The surface covered by the binder lies near the N terminus of biotin--[acetyl-CoA-carboxylase] ligase from an unclassified Candidatus Pelagibacter. It comprises a β-strand, a neighbouring helix and adjoining loops, with hydrophobic side chains bordered by acidic ones. The 71-residue minibinder pairs its fourth strand with the target strand and rests its helix against the target helix. All structures and binding effects described here are computed, not measured.

Target sequence: MDTLNINYDKINSTNLEAKNILLAHNVKKAVVTAEEQTSGKGRYGNKWISKKGNLYMSLVFQVKSYYHVKLLQFKILKLLKSVISNLLSEKTQIKVKYPNDILIQNRKVSGILVESINCYSKLYAIVGIGININNSPNTSKWKTIHLNKLLKIKVEPKEIEKKIRNKIKI

Starting binder sequence: MERIELLLDRLDDGRIVRVTYEETPDGIRVRVEQYRRDDGSVHSSASFTVPRRLRSLVPRIVRYFLRRVRV

Co-folded model of the target and the binder:
């Protein structure tokens, strides 16, 4: 499969840039990553604080309908839970907080933002994935955690990116 | 089998943009780097890996990024 891969040191948000790439180049599949986001987005206009050391990734691919966008949201959450769970000991509590979050010990480790756009007479999904790996920024509103706080053998953001992309086949 | 092509461009404030190209097993890697005027360090960078089947897109993608750097 022909996937355009784009990595930025700093960008406003990977979801926004993924939309720009799709609109500008009509690329059927793309992966946009960034080391840092200056305007990271969550659901309902919430901010995703995006310091270096974590995974910030957006995936672009065509979908058949808005129904499939909803199915994709659930598929991605289950996939992310699986990828993260395989890194943790069996004793560690991990769960999905529907519709967007993955929690470890009731603290947010990952979130998704699934958006869609019609362009070039086709429907595309823009799947934003944030995973706290080396830091989990403090916020008065949310309790957070990051993977390397819990892991004896530390993981790199690129390792997690590769695992996710292999499972999605993008 | 590395192929390096260099495009240097000077922005109005003296910053330099460097574009390099490299053939890799995964496709054509394009790096765009913007250097700070005052100490020559890297201000920002982006990396694109374009599949070989999409090679014809490379000039368009480079132009897209160069326009974004100038803005």
């Amino acid at each position: 499969m022909d996937t355009l891969n784009i990595n930025y040191d700093k960008i406003n948000s990977t979801n926004l840039e993924a939309k720009n790439i799709l609109l500008a180049h009509n690329v059927k599949k793309a992966v946009v990553t960034a080391e840092e986001q200056t305007s990271g987005k969550g659901r309902y206009g919430n901010k995703w604080i995006s310091k270096k050391g974590n995974l910030y990734m957006s995936l672009v691919f065509q979908v058949k309908s808005y129904y499939h966008v909803k199915l994709l949201q659930f598929k991605i959450l289950k996939l992310l839970k699986s990828v993260i769970s395989n890194l943790l000991s069996e004793k560690t509590q991990i769960k999905v907080k529907y519709p967007n979050d993955i929690l470890i010990q009731n603290r947010k480790v990952s979130g998704i933002l699934v958006e869609s756009i019609n362009c070039y007479s086709k429907l595309y999904a823009i799947v934003g994935i944030g995973i706290n790996i080396n830091n989990s920024p403090n916020t008065s509103k949310w309790k957070t955690i990051h993977l390397n706080k819990l892991l004896k053998i530390k993981v790199e953001p690129k390792e997690i990116e590769k695992k996710i992309r292999n499972k999605i086949k993008i | 089998m590395e192929r390096i092509e260099l495009l240097l461009d000077r922005l109005d404030d003296g910053r330099i943009v460097r574009v390099t190209y490299e053939e890799t097993p995964d496709g054509i890697r394009v790096r765009v780097e913007q250097y700070r005027r005052d100490d020559g360090s890297v201000h920002s960078s982006a990396s694109f890996t374009v599949p070989r089947r999409l090679r014809s897109l490379v000039p368009r993608i480079v132009r897209y990024f160069l326009r974004r750097v100038r803005v």

Mutations always refer to the binder. Each mutant is built on, and compared with, the running best, initially the starting design.

The first mutant combines Ala46Glu, Phe48His, Tyr64His and Arg68Lys. On the binder strand, Ala46 and Phe48 touch target Tyr8 and Ile6; on the helix, Tyr64 and Arg68 both engage target Glu17. Binding is predicted to weaken greatly. No reliable pose emerges, possibly because polar groups now face the target's hydrophobic strand residues.

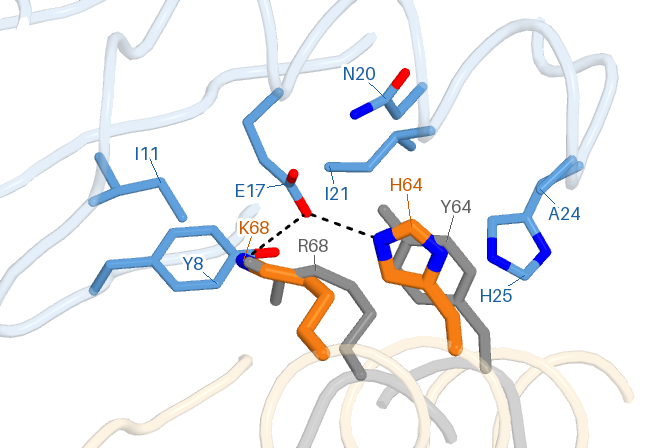
Tyr64His and Arg68Lys near target Tyr8, Glu17, Ile21 and His25, with old side chains gray, new ones orange and target residues blue. Each close-up shows one of several predicted models, with close polar atoms joined by dashes; only those that persist from model to model count as bonds in the text.

Ala46Pro, Ser47Gly, Leu54Phe and Arg68Leu replace residues that contact target Tyr8, Asn7, Asp2 and Glu17, respectively. The modelled interface deteriorates sharply, leaving the binder's placement uncertain. Proline lacks a backbone amide hydrogen and glycine is very flexible, so together they may disrupt the pairing strand.

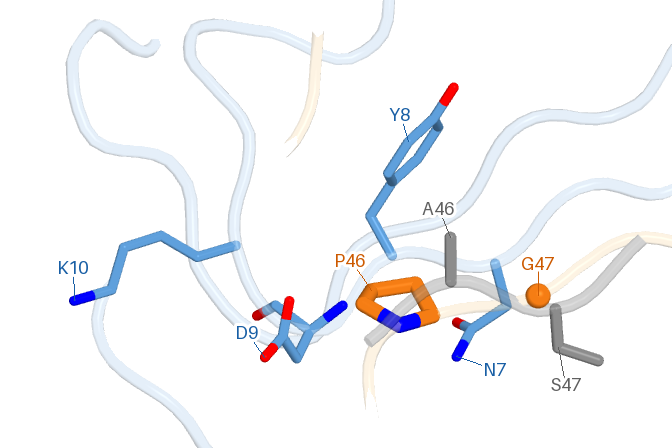
Ser47Gly and Ala46Pro, laid onto the earlier pose, beside target Asn7, Tyr8 and Asp9.

The next mutant carries Leu6Ile, Ser45Lys, Pro51Gly and Leu54Met. Leu6 has no steady target contact, Ser45 pairs with the backbone of target Asp9, Pro51 touches target Asp2 and Thr3, and Leu54, in a loop, also meets Asp2. The set is predicted to strengthen binding and becomes the running best. Lys45 keeps the backbone bonds and adds packing against Asp9, Met54 stays on Asp2, Gly51 makes little contact, and binder Phe48 now reaches target Leu4. A positive charge near Asp9 may help, although no mutation is isolated.

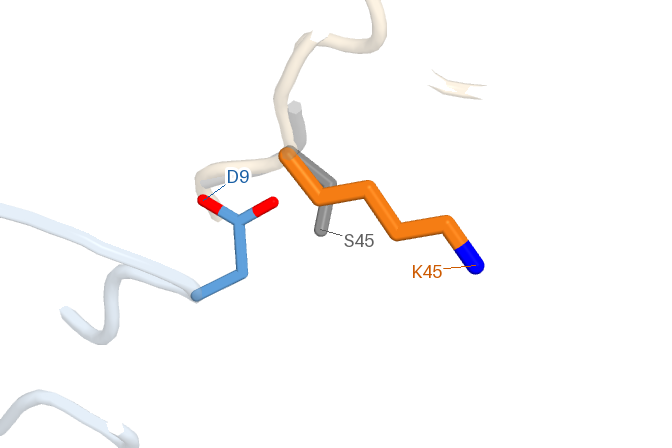
Ser45Lys beside target Asp9.

In the mutant with Lys45Met, Arg53Glu, Leu57Gln and Tyr64Phe, the main contacts at stake are Lys45 with target Asp9 and Tyr64 with target Glu17 and its helix; Arg53 and Leu57 only graze the target. The changes are predicted to destabilize the complex severely, and no dependable pose remains. Losing the tyrosine hydroxyl and making the binder more negative near acidic residues are both plausible causes.

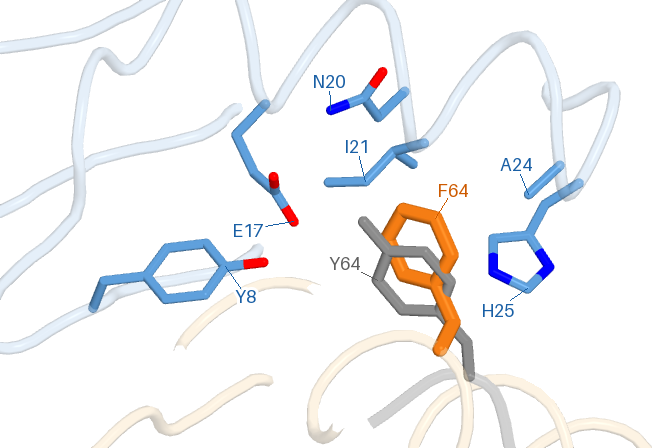
Tyr64Phe among target Glu17, Ile21, Ala24 and His25.

Ser47Asn and Phe48Tyr alter strand residues that contact target Asn7, Leu4 and Ile6, while the accompanying Arg60Gln and Arg68Glu alter helix residues bonded to target His25, Tyr8 and Glu17. This mutant is predicted to weaken binding substantially. Its pose is unresolved, but Glu68 would be expected to repel Glu17 where arginine forms a salt bridge.

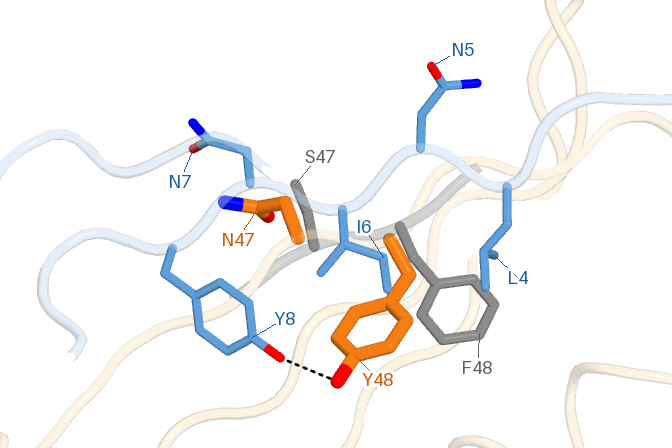
Phe48Tyr and Ser47Asn along the target strand from Leu4 to Tyr8.

Thr49Tyr, made alone, replaces a strand residue that pairs with the backbone of target Asn5 and forms a further hydrogen bond to it. The modelled interface is about as good as before, and the mutation is not kept. Tyr49 retains only the backbone pairing, suggesting that the side-chain bond contributes little.

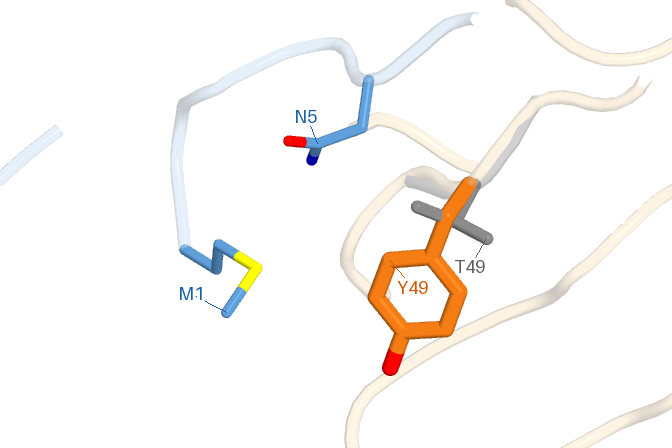
Thr49Tyr near target Met1 and Asn5.

Lys45Tyr, Gly51Ala, Arg53Lys and Arg60Gln come together. Lys45 lies against target Asp9, Gly51 and Arg53 skim the target's N terminus, and Arg60 both contacts target His25 and bonds to its backbone. The combination is predicted to destabilize the complex. Tyr45 preserves the Asp9 contacts, Lys53 gains a salt bridge to target Asp2, and Gln60 hydrogen-bonds to His25 without packing against it. The lost packing, or the lost charge at positions 45 and 60, may outweigh the new bridge.

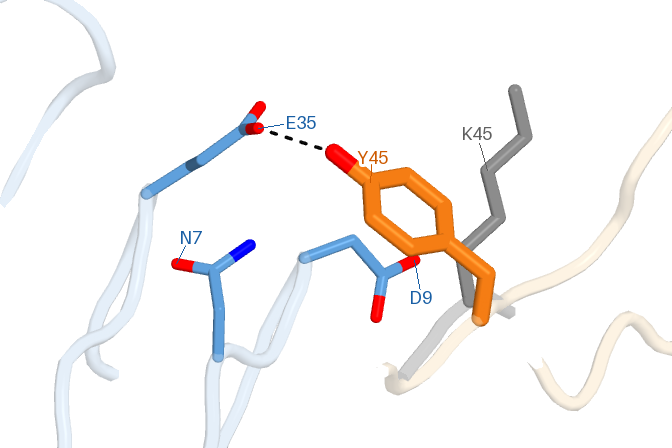
Lys45Tyr near target Asn7, Asp9 and Glu35.

Tyr64His now appears by itself, replacing a ring that hydrogen-bonds to target Glu17 and covers target Ile21, Ala24 and His25. The modelled interface improves, and the mutation is carried forward. His64 keeps the Glu17 bond and Ile21 contact, while binder Arg60 gains a hydrogen bond to His25. The smaller polar ring may leave Arg60 more room, and the first mutant's loss probably involves its other mutations.

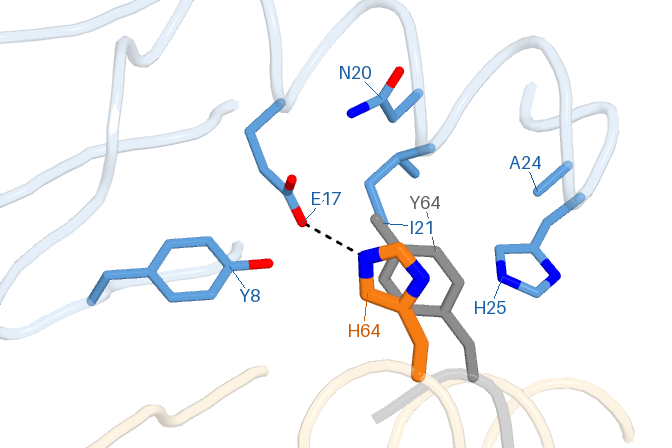
Tyr64His facing target Glu17, Ile21, Ala24 and His25.

Of the residues changed by Val42Arg, Gly51Lys, Leu57Tyr and Arg68Gly, only Arg68 has a substantial contact, here with target Tyr8. Binding is predicted to weaken markedly, and the binder cannot be placed with confidence. Glycine removes that side chain and may also loosen the helix.

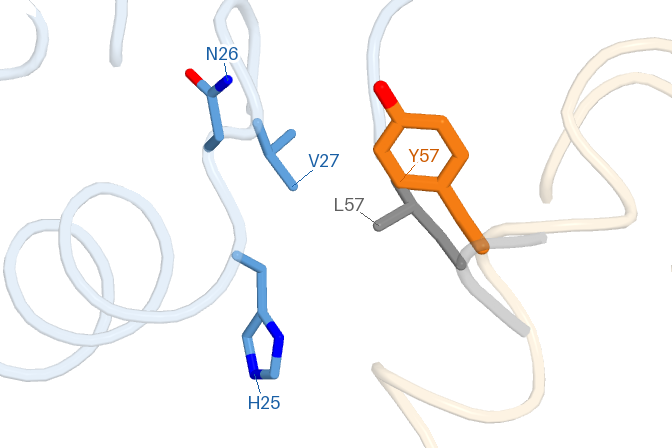
Leu57Tyr beside target His25, Asn26 and Val27.

Another mutant joins Ser44Asn, Ala46Gly, Leu57Phe and His64Tyr. Ser44 and Leu57 hardly reach the target, whereas Ala46 meets target Tyr8 and His64 engages target Glu17 and Ile21. The modelled interface deteriorates greatly, with no trustworthy pose. Restoring tyrosine presumably gives back the earlier gain, and Gly46 may cost both packing and strand rigidity.

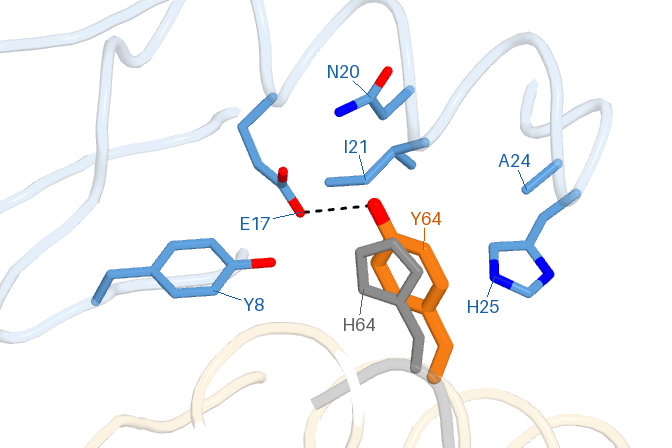
His64Tyr near target Glu17, Ile21 and His25.

Arg10Lys, Ser44Arg, Ile61Leu and Phe65Thr follow as a set. Arg10 has no lasting target contact, and Ser44 brushes target Asp9; on the helix, Ile61 touches target Leu4 and His25, and Phe65 touches target Ile6 and Tyr8. The set is predicted to stabilize the complex greatly and becomes the running best. Arg44 forms a salt bridge with Asp9 and a hydrogen bond to the backbone of target Lys10. Leu61 keeps the same partners, Thr65 loses most of the packing, and the backbones of binder Arg53 and Met54 gain bonds to target Asp2. The new polar contacts offer a likely explanation, but the credit cannot be divided among the mutations.

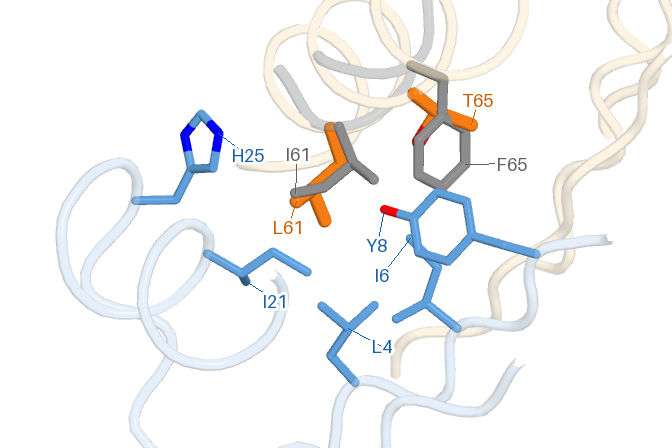
Ile61Leu and Phe65Thr opposite target Leu4, Ile6, Tyr8 and His25.

Arg44Met, Ala46Gly, Phe48Glu and Arg60Ile together affect strand contacts with target Asp9, Tyr8, Leu4 and Ile6, and helix contacts with target Ala24 and His25. They are predicted to weaken binding drastically. No convincing pose is found, perhaps because a salt bridge is removed while a carboxylate is introduced against hydrophobic residues.

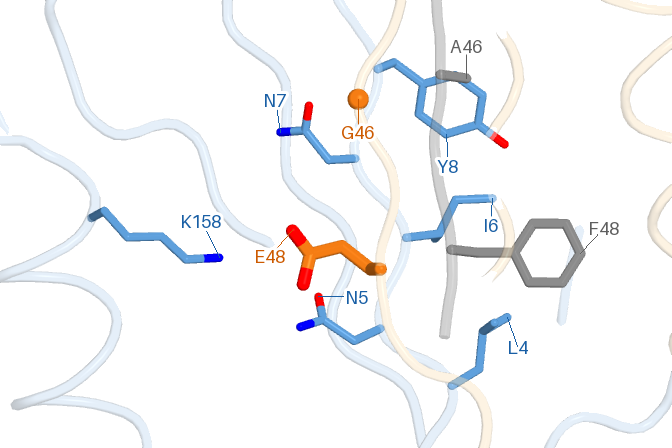
Phe48Glu and Ala46Gly, superimposed on the earlier pose, near target Leu4, Ile6 and Tyr8.

Phe48Ser alone removes the ring spanning target Leu4 and Ile6. The modelled interface deteriorates. Ser48 reaches only Ile6, binder Arg53 and Met54 lose their backbone bonds to target Asp2, and Met54 leaves target Val27. The ring therefore seems both to cover the hydrophobic patch and to help position the following loop.

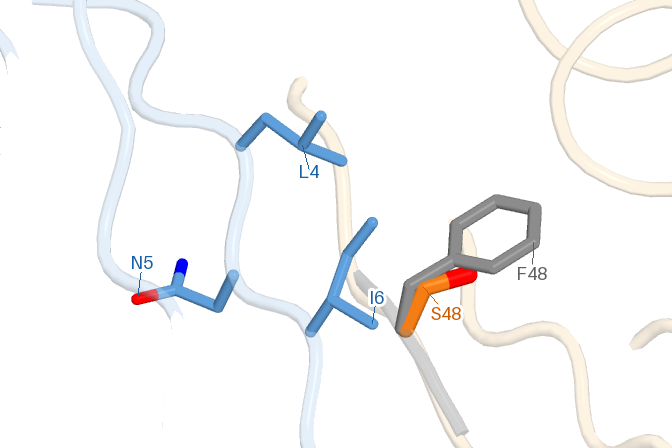
Phe48Ser beside target Leu4, Asn5 and Ile6.

Leu57Lys changes a helix residue in only glancing contact with target His25 and Val27. Predicted binding is essentially unchanged, so the running best keeps leucine. Lys57 bonds to the backbone of His25 and binder Met54 gains contact with target Thr3, but these additions bring no evident benefit.

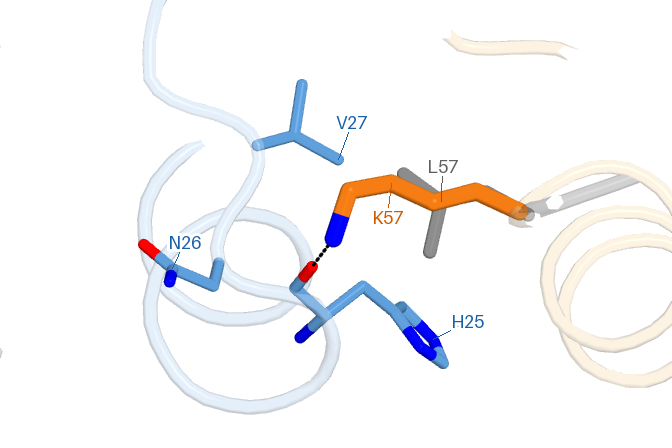
Leu57Lys near target His25, Asn26 and Val27.

Lys45Asn, Phe48Leu, Gly51Asn and Arg53Tyr are combined. Beforehand, Lys45 contacts target Asp9, Phe48 covers target Leu4 and Ile6, Gly51 is nearly free, and Arg53 holds target Asp2. The mutant is predicted to destabilize the complex. Asn45 keeps the Asp9 contacts and Asn51 bonds to target Met1 and Asp2, but Leu48 misses Leu4, and binder positions 53 and 54 lose their backbone bonds to Asp2. The resemblance to Phe48Ser suggests that losing the ring contributes.

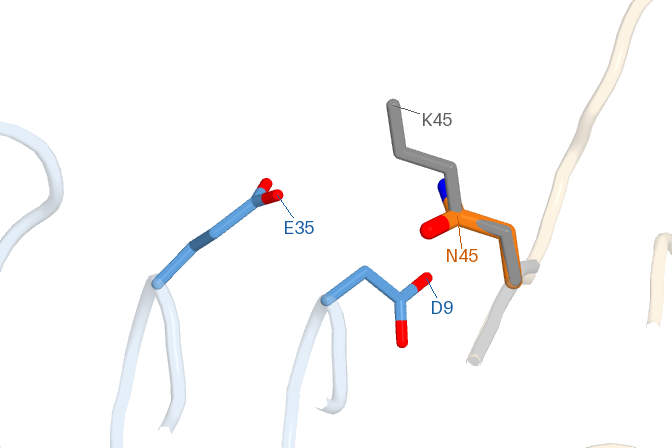
Lys45Asn beside target Asp9 and Glu35.

The best design overall carries Leu6Ile, Arg10Lys, Ser44Arg, Ser45Lys, Pro51Gly, Leu54Met, Ile61Leu, Tyr64His and Phe65Thr. Its interface is modelled with confidence, and its predicted binding is far stronger than that of the starting design.

Final binder sequence: MERIEILLDKLDDGRIVRVTYEETPDGIRVRVEQYRRDDGSVHRKASFTVGRRMRSLVPRLVRHTLRRVRV

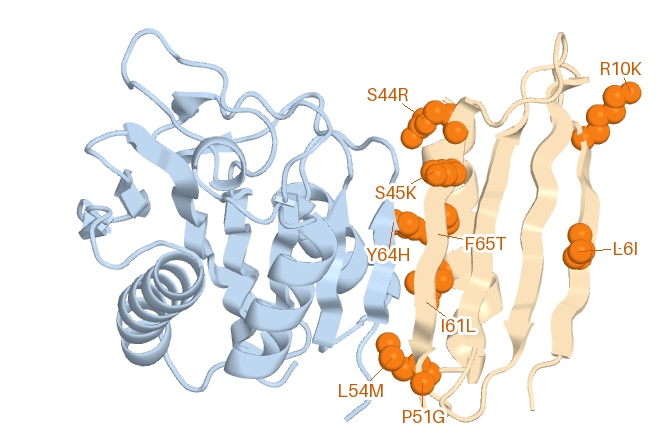
The final complex, with the target pale blue, the binder pale orange and side chains that differ from the start as orange spheres.

Against this target, the predictions favor a regular binder strand whose positions 45, 47 and 49 pair with the backbone of target Asp9, Asn7 and Asn5. Between them, alanine at 46 suits target Tyr8, and phenylalanine at 48 spans target Leu4 and Ile6, while the side chain at 49 tolerates tyrosine. Basic residues at 44 and 45 appear to complement Asp9, and the backbone of loop residues 52 to 54 holds target Asp2. On the binder helix, histidine is preferred to tyrosine at 64 opposite target Glu17 and Ile21, accompanied by Arg60 at target His25, an aliphatic residue at 61 against Leu4, and Arg68 at Glu17.

The predictions disfavor a small or polar replacement for Phe48. On the less direct evidence of combined mutations, they also argue against glycine or proline at 46 and 47, replacing Arg60 or Arg68, and adding negative charge opposite the target's acidic residues.